Target, Protein Turandot M from Drosophila yakuba: ENDDEFATEKQRLLRVYGDSSVDEATRYRNVDDLVKFYDKYSTLLPLKPDLTQRAQDLVRRYKEESARVVLVDGAPAQGGFWLPLVKLLIVQLGVEIASEGFKRAIES

Starting antibody Fv: VH: QVQLVQSGAEVKKPGASVKVSCKAFGYTFTNASIHWVRQAPGQGLEWVGWIDPEFLFIRYAQKFQGRVTMTRDTSISTAYMELSRLRSDDTAVYYCAREEYDRLFDLDSWGQGTMVTVSS VL: DIQMTQSPSSVSASVGDRVTIACQASQYISNDLNWYQQRPGKAPQLLIYAASNLESGVPSRFSGSGSGTDFTLTINSLQPEDFATYYCQQAEGDPYTFGGGTKLEIK

The two are predicted to dock like this:
């Protein structure tokens, strides 16, 4: 059901971005999945209209810029362009990370 | 309300290291990132880097790569910045500043600053 | 890195005057531009976020405008407490970068 899929993918994405051992190439590869997750489940996340608009703008820019990115070992040679998008989407995803239960699950 | 309280002033010799702390009050520490910004005497503001205490994103300005380490201890709501191989031109006030996740892309609360003096 | 150029570097003005401070980004930053006030011996304080939004508790005599690369901070009817240094800062990209500052002095 959608709630089970939501919880499973949410946990997976938060592990990718919250685990300090995950390399930048893996983080970059998951940006498309993070965007898909947000698009599919945005109605289940806390909504801030200005952040939602910024997310839409950043997704557009990511798609426009990603075709021109030079990759080194699977990660952009020059970082930065995709990181604001990840930060914003993870924040919207992670508004519920303030719960101690989820934080412990990520750290274990 | 929201408050960032930094450790006290430090006097160091060239080649030493300094570790500045920034303790957060009045908000959930893991709902914001911490940026470090420095200001040499009579000079402007210079971004050093940032740390996301929940998601472990850490980015440093290129000029500090290899000399700066940012860490945090979520159990005491404290961020740290350590700068090694100090030089006289590292003399500055070092600020921590909060980027709250509810808004992002601005630094809405600043610590009082920590003066680090590097002199022989 | 995105360079932020502020002008003027200093300005002398009297209480009651209107002052305009300019900030120019080296590349497009949409509206990801903040303004900070720093009084002598104090930490910076956020005044304006996202180019034009007044931070809570900031007097309405402060306003911000612009988008893209050209931005302006306006202070209407200067008060004695407004004599400080003002910094713009872009938040479009990593690293966050600041303008060189504009020192507002009493004439």
């Amino acid at each position: 059901e959608n709630d089970d899929e939501f919880a499973t993918e949410k946990q997976r994405l938060l592990r990718v971005y919250g685990d300090s051992s995950v390399d930048e190439a893996t983080r970059y590869r998951n940006v498309d999945d993070l965007v898909k997750f947000y698009d599919k489940y945005s109605t289940l996340l806390p909504l801030k209209p200005d952040l939602t608009q910024r997310a839409q703008d950043l997704v557009r820019r990511y798609k426009e810029e990603s075709a021109r990115v030079v990759l080194v070992d699977g990660a952009p040679a020059q970082g930065g362009f995709w990181l604001p998008l990840v930060k914003l989407l993870i924040v919207q995803l992670g508004v519920e990370i303030a719960s101690e239960g989820f934080k412990r699950a990520i750290e274990s | 309300q929201v408050q960032l309280v930094q450790s006290g002033a430090e006097v160091k010799k060239p080649g030493a290291s300094v570790k500045v702390s920034c303790k957060a009050f009045g908000y959930t520490f893991t709902n914001a990132s911490i940026h470090w910004v420095r200001q040499a005497p009579g000079q402007g503001l210079e971004w050093v880097g940032w740390i996301d205490p929940e998601f472990l994103f850490i980015r440093y300005a290129q000029k500090f790569q290899g000399r700066v380490t940012m860490t945090r201890d979520t159990s005491i709501s404290t961020a740290y910045m350590e700068l090694s191989r100090l030089r006289s031109d590292d003399t500055a006030v070092y600020y921590c500043a909060r980027e709250e996740y509810d808004r992002l892309f601005d630094l809405d609360s600043w610590g009082q600053g920590t003066m680090v003096t590097v002199s022989s | 890195d995105i360079q932020m150029t502020q002008s003027p570097s200093s300005v002398s003005a009297s209480v009651g005057d209107r002052v305009t401070i300019a900030c120019q980004a080296s590349q497009y930053i949409s509206n990801d531009l903040n303004w900070y006030q720093q009084r002598p011996g104090k930490a910076p304080q956020l005044l304006i976020y996202a180019a034009s939004n007044l931070e809570s508790g900031v007097p309405s005599r402060f306003s911000g405008s612009g988008s893209g690369t050209d931005f302006t901070l306006t202070i209407n009817s200067l008060q004695p407490e407004d004599f400080a240094t003002y910094y713009c800062q872009q938040a479009e990209g990593d690293p966050y970068t600041f303008g060189g500052g504009t020192k507002l002095e009493i004439k």

The site was largely helical. In the starting complex, heavy-chain Phe55, Phe57, Tyr101, Leu104 and Phe105 covered a nonpolar surface that included target Leu83, Leu88, Ile90 and Val91. Salt bridges joined heavy-chain Glu99 and Arg59 to target Lys87 and Glu24, and light-chain Asp32 and Glu92 to target Arg54 and Arg61, respectively. Numbering is sequential along each chain. All structures and binding outcomes described here were predicted by computer rather than measured. Each design was built on and compared with the best so far, called the reference.

With phenylalanine in place of light-chain Glu92, predicted binding was stronger. This CDR-L3 residue gave up a salt bridge with target Arg61 and rested against that arginine instead, suggesting that nonpolar contact with the long side chain could substitute for charge pairing. The design became the reference.

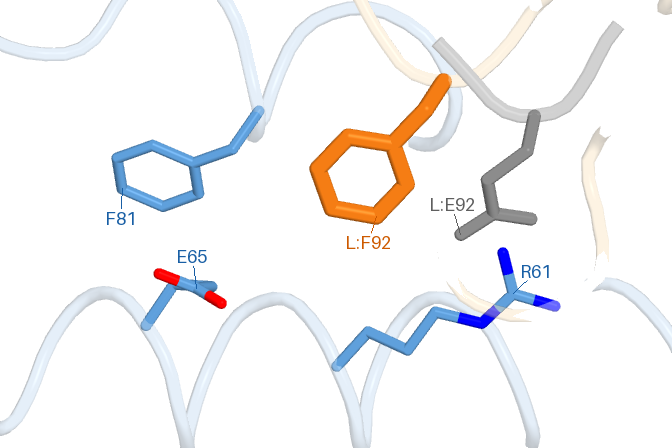
Phenylalanine (orange) in place of light-chain Glu92 (gray), with target Arg61, Glu65 and Phe81 in blue. The close-ups each come from a single predicted structure, whose polar contacts are dashed; the text follows the consensus of the predictions, so the two can differ.

Aspartate in place of heavy-chain His35, together with glutamate in place of light-chain Tyr96, ranked lower. Both original residues had grazed target Lys87, but neither acid made a lasting target contact. The antibody shifted, and heavy-chain Phe105 left target Leu88. Partly burying unpaired charges may have been costly. Neither replacement was kept.

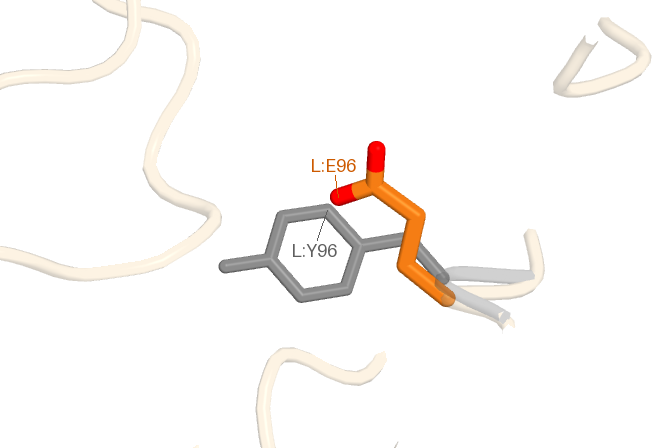
Glutamate in place of light-chain Tyr96, with the old binder laid onto the new pose.

Aspartate in place of heavy-chain Glu99 and glycine in place of heavy-chain Phe105 weakened predicted binding. In CDR-H3, the shorter acid no longer bridged to target Lys87, and glycine lost the ring's contacts with target Pro84 and Leu88. Heavy-chain Asp52 paired with the lysine in a shifted pose, apparently without compensating. Either loss could have mattered, and the reference stood.

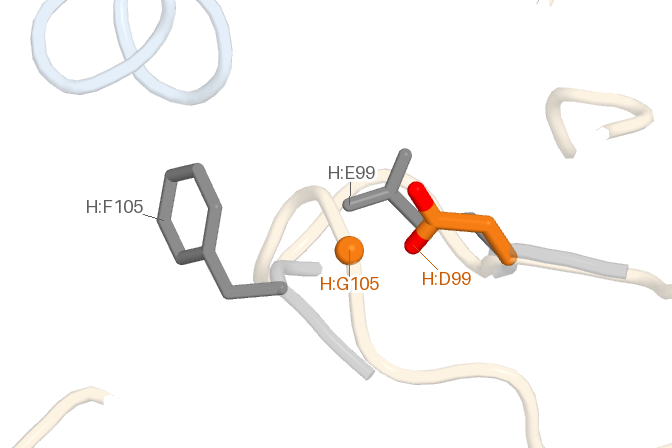
Glycine in place of heavy-chain Phe105 and aspartate in place of heavy-chain Glu99, with the old binder laid onto the new pose.

Methionine in place of heavy-chain Phe57, with glutamate in place of light-chain Asp32, left the ranking about level. The methionine, in CDR-H2, touched target Val86 where the ring had touched target Tyr17. The longer CDR-L1 acid formed a salt bridge with target Arg54, which aspartate had not maintained in this reference. These conservative replacements may have been neutral or offset each other, and neither was retained.

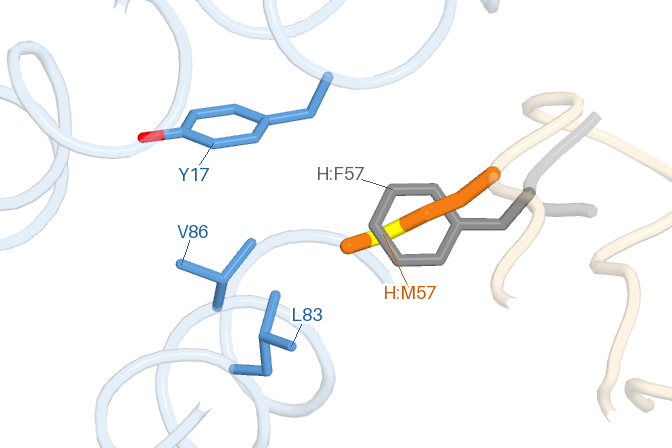
Methionine in place of heavy-chain Phe57, with target Tyr17, Leu83 and Val86.

A design with glutamine in place of heavy-chain Glu99 and aspartate in place of heavy-chain Arg103 ranked far lower and was dropped. The glutamate had paired with target Lys87, whereas the arginine had only brushed target Arg54. No reliable arrangement of the complex emerged, so new contacts could not be read. Loss of the salt bridge was a plausible cause, but could not be separated from the charge reversal.

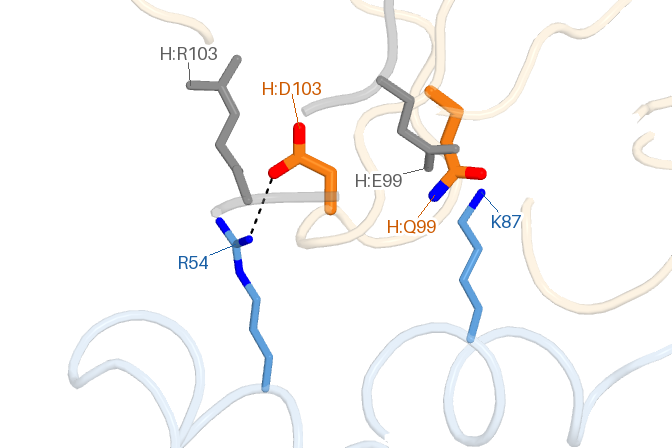
Aspartate in place of heavy-chain Arg103 and glutamine in place of heavy-chain Glu99, with target Arg54 and Lys87.

Tyrosine in place of light-chain Ser30 made little difference to predicted binding. The CDR-L1 serine had lacked a consistent partner, while tyrosine reached target Arg61 and hydrogen-bonded to target Glu64. The antibody also moved, and heavy-chain Leu104 lost target Lys87, perhaps cancelling the gain. Serine stayed.

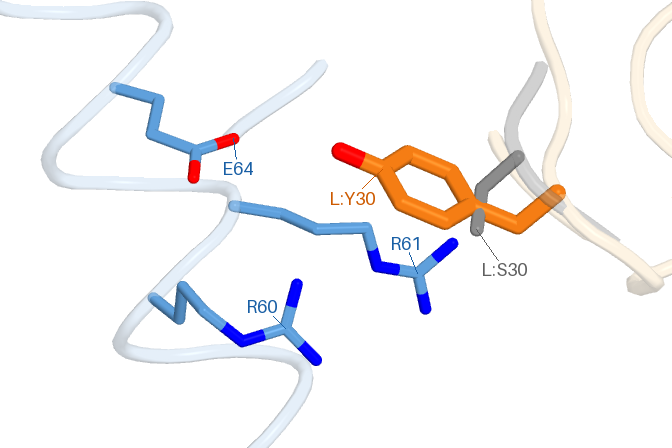
Tyrosine in place of light-chain Ser30, with target Arg60, Arg61 and Glu64.

With tyrosine in place of heavy-chain Ser33 and glutamine in place of heavy-chain Asp102, predicted binding was much weaker. The CDR-H1 serine had lightly touched target Lys87, and the aspartate had no regular contact. The new complex was too uncertain to interpret. A bulky ring may have crowded the lysine, although neither replacement was tested alone. Both were discarded.

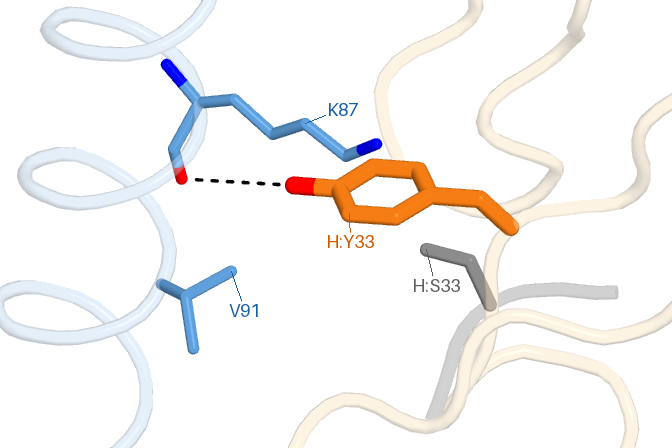
Tyrosine in place of heavy-chain Ser33, with target Lys87 and Val91.

Glutamine in place of light-chain Gly93 ranked about the same as the reference. Glycine had not engaged the target, and the new polar side chain merely skimmed target Gln78 and Phe81. The pose altered and CDR-H3 traded some nonpolar contacts for others, with no apparent net benefit. Glycine was retained.

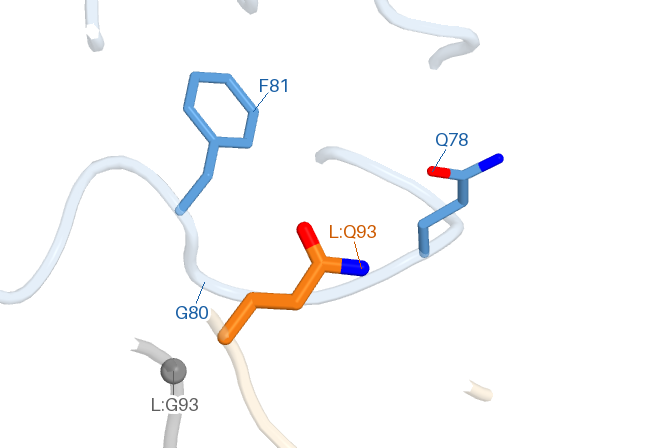
Glutamine in place of light-chain Gly93, with target Gln78, Gly80 and Phe81.

Glutamate in place of heavy-chain Asp102 left predicted binding essentially unchanged. The previously unengaged position gained a backbone hydrogen bond to target Lys48, while heavy-chain Leu104 lost target Lys87. The longer acid formed no salt bridge, which may explain why it added little. It was not carried forward.

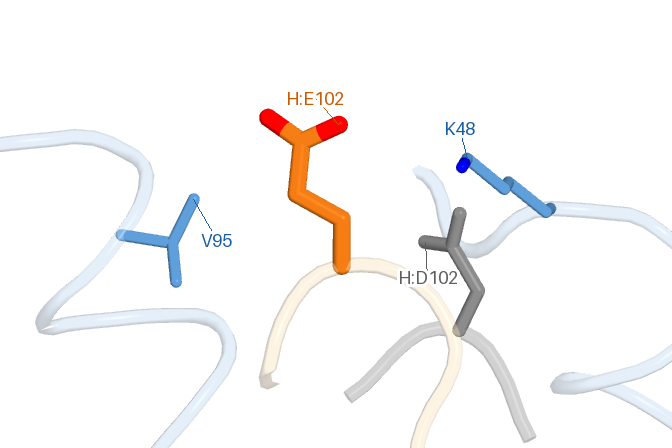
Glutamate in place of heavy-chain Asp102, with target Lys48 and Val95.

Lysine in place of heavy-chain Glu54, combined with valine in place of light-chain Pro95, ranked higher. Neither original residue had held a target contact. The lysine, a long hydrogen-bond donor in CDR-H2, reached the backbone of target Gly94. Valine still had no persistent partner, though removing proline could have relaxed CDR-L3. Their contributions were not separated, and both entered the reference.

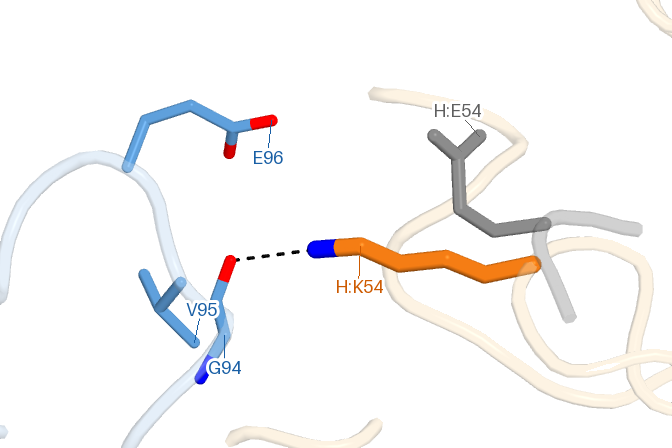
Lysine in place of heavy-chain Glu54, with target Gly94, Val95 and Glu96 and the old binder laid onto the new pose.

Aspartate in place of heavy-chain Phe105 made predicted binding far weaker. The ring had lain against target Arg54 and Leu88. Aspartate formed a salt bridge with that arginine, but the antibody shifted, light-chain Asp32 lost its own bridge to it, and light-chain Phe92 left target Arg61. The design seemed to sacrifice nonpolar contact merely to exchange one charge pair for another. Phenylalanine stayed.

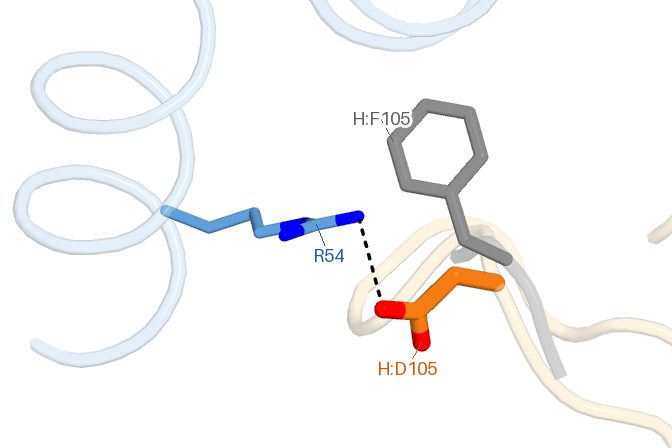
Aspartate in place of heavy-chain Phe105, with target Arg54 and the old binder laid onto the new pose.

Leucine in place of light-chain Phe92 strengthened predicted binding. The position lost a backbone hydrogen bond to target Arg54 but kept its contact with target Arg61 and added target Phe81, so the branched side chain may have fitted between them better than the ring. Heavy-chain Ser33 and Phe57 also gained contacts with target Lys87. This became the reference.

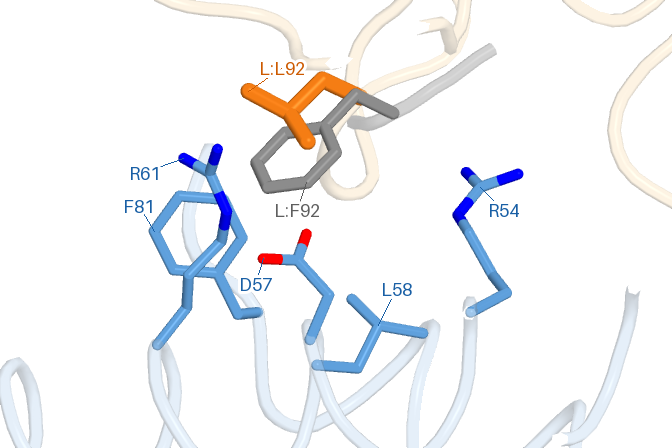
Leucine in place of light-chain Phe92, with target Arg54, Asp57, Leu58, Arg61 and Phe81.

With tyrosine in place of heavy-chain Phe57, the design ranked far lower. Phenylalanine had nestled among target Tyr17, Arg27, Leu83, Val86, Lys87 and Ile90. Tyrosine lay against target Glu24, Gly80 and Leu83 and hydrogen-bonded to the backbone of target Gly79. In the displaced pose, heavy-chain Arg59 lost its salt bridge with target Glu24. The hydroxyl was probably poorly accommodated in the largely nonpolar pocket, and the reference stood.

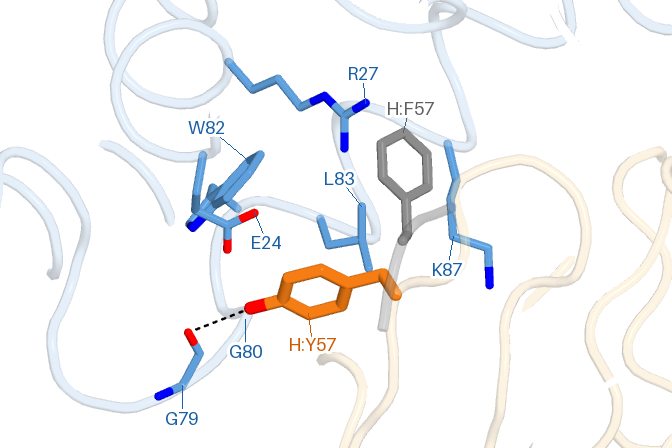
Tyrosine in place of heavy-chain Phe57, with target Glu24, Arg27, Gly79, Gly80, Trp82, Leu83 and Lys87.

Glutamate in place of light-chain Leu92 and tryptophan in place of light-chain Tyr96 ranked slightly higher, and both were kept. Glutamate exchanged leucine's contacts with target Arg61 and Phe81 for the original salt bridge to that arginine. Neither aromatic residue at light-chain position 96 consistently touched the target. Elsewhere, light-chain Asp32 no longer sat near the like-charged target Asp57, while heavy-chain Phe105 lost target Leu88. The contacts did not reveal which replacement supplied the small gain.

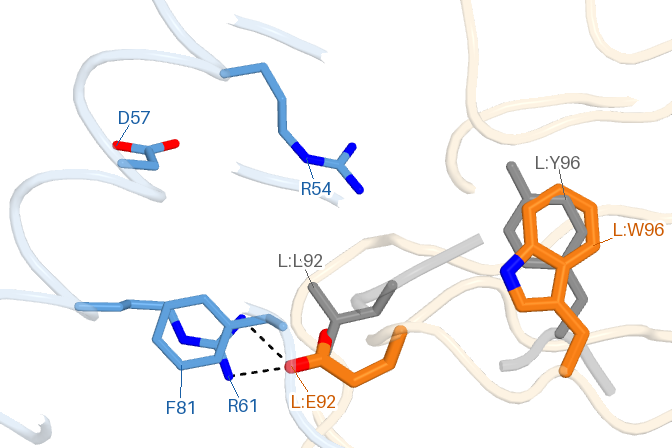
Glutamate in place of light-chain Leu92 and tryptophan in place of light-chain Tyr96, with target Arg54, Asp57, Arg61 and Phe81.

That design was the best overall: VH: QVQLVQSGAEVKKPGASVKVSCKAFGYTFTNASIHWVRQAPGQGLEWVGWIDPKFLFIRYAQKFQGRVTMTRDTSISTAYMELSRLRSDDTAVYYCAREEYDRLFDLDSWGQGTMVTVSS VL: DIQMTQSPSSVSASVGDRVTIACQASQYISNDLNWYQQRPGKAPQLLIYAASNLESGVPSRFSGSGSGTDFTLTINSLQPEDFATYYCQQAEGDVWTFGGGTKLEIK

It ranked far higher than the start and had a confidently predicted interface. Its net replacements were lysine in place of heavy-chain Glu54, valine in place of light-chain Pro95 and tryptophan in place of light-chain Tyr96. In this complex the valine touched target Gln78 and Gly79, whereas the lysine's earlier hydrogen bond was no longer evident.

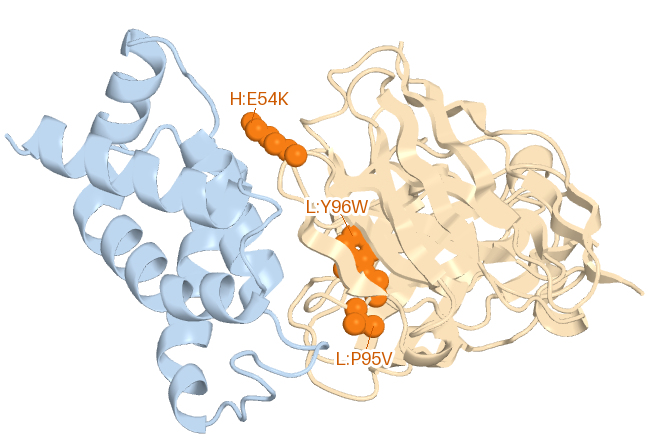
The whole final complex, with the target pale blue, the binder pale orange and side chains that differ from the start as orange spheres.

Overall, the predictions favored nonpolar rings on the target helices, supported by complementary charges. Phenylalanine suited heavy-chain positions 57 and 105, alongside heavy-chain Trp50, Phe55, Tyr101 and Leu104, which were never varied. Around target Lys87, they favored glutamate at heavy-chain position 99 and a small serine at 33, although that evidence came from paired replacements. Heavy-chain Arg59 and light-chain Asp32 supplied partners for target Glu24 and Arg54. Light-chain position 92 could meet target Arg61 with either a nonpolar or an acidic side chain, and the top design combined glutamate there with light-chain Val95 and Trp96 and heavy-chain Lys54. The predictions disfavored a hydroxyl on heavy-chain Phe57, an acid in place of heavy-chain Phe105 and, less certainly, extra acids near target Lys87, and they did not reward a new polar bond that displaced the existing nonpolar contacts.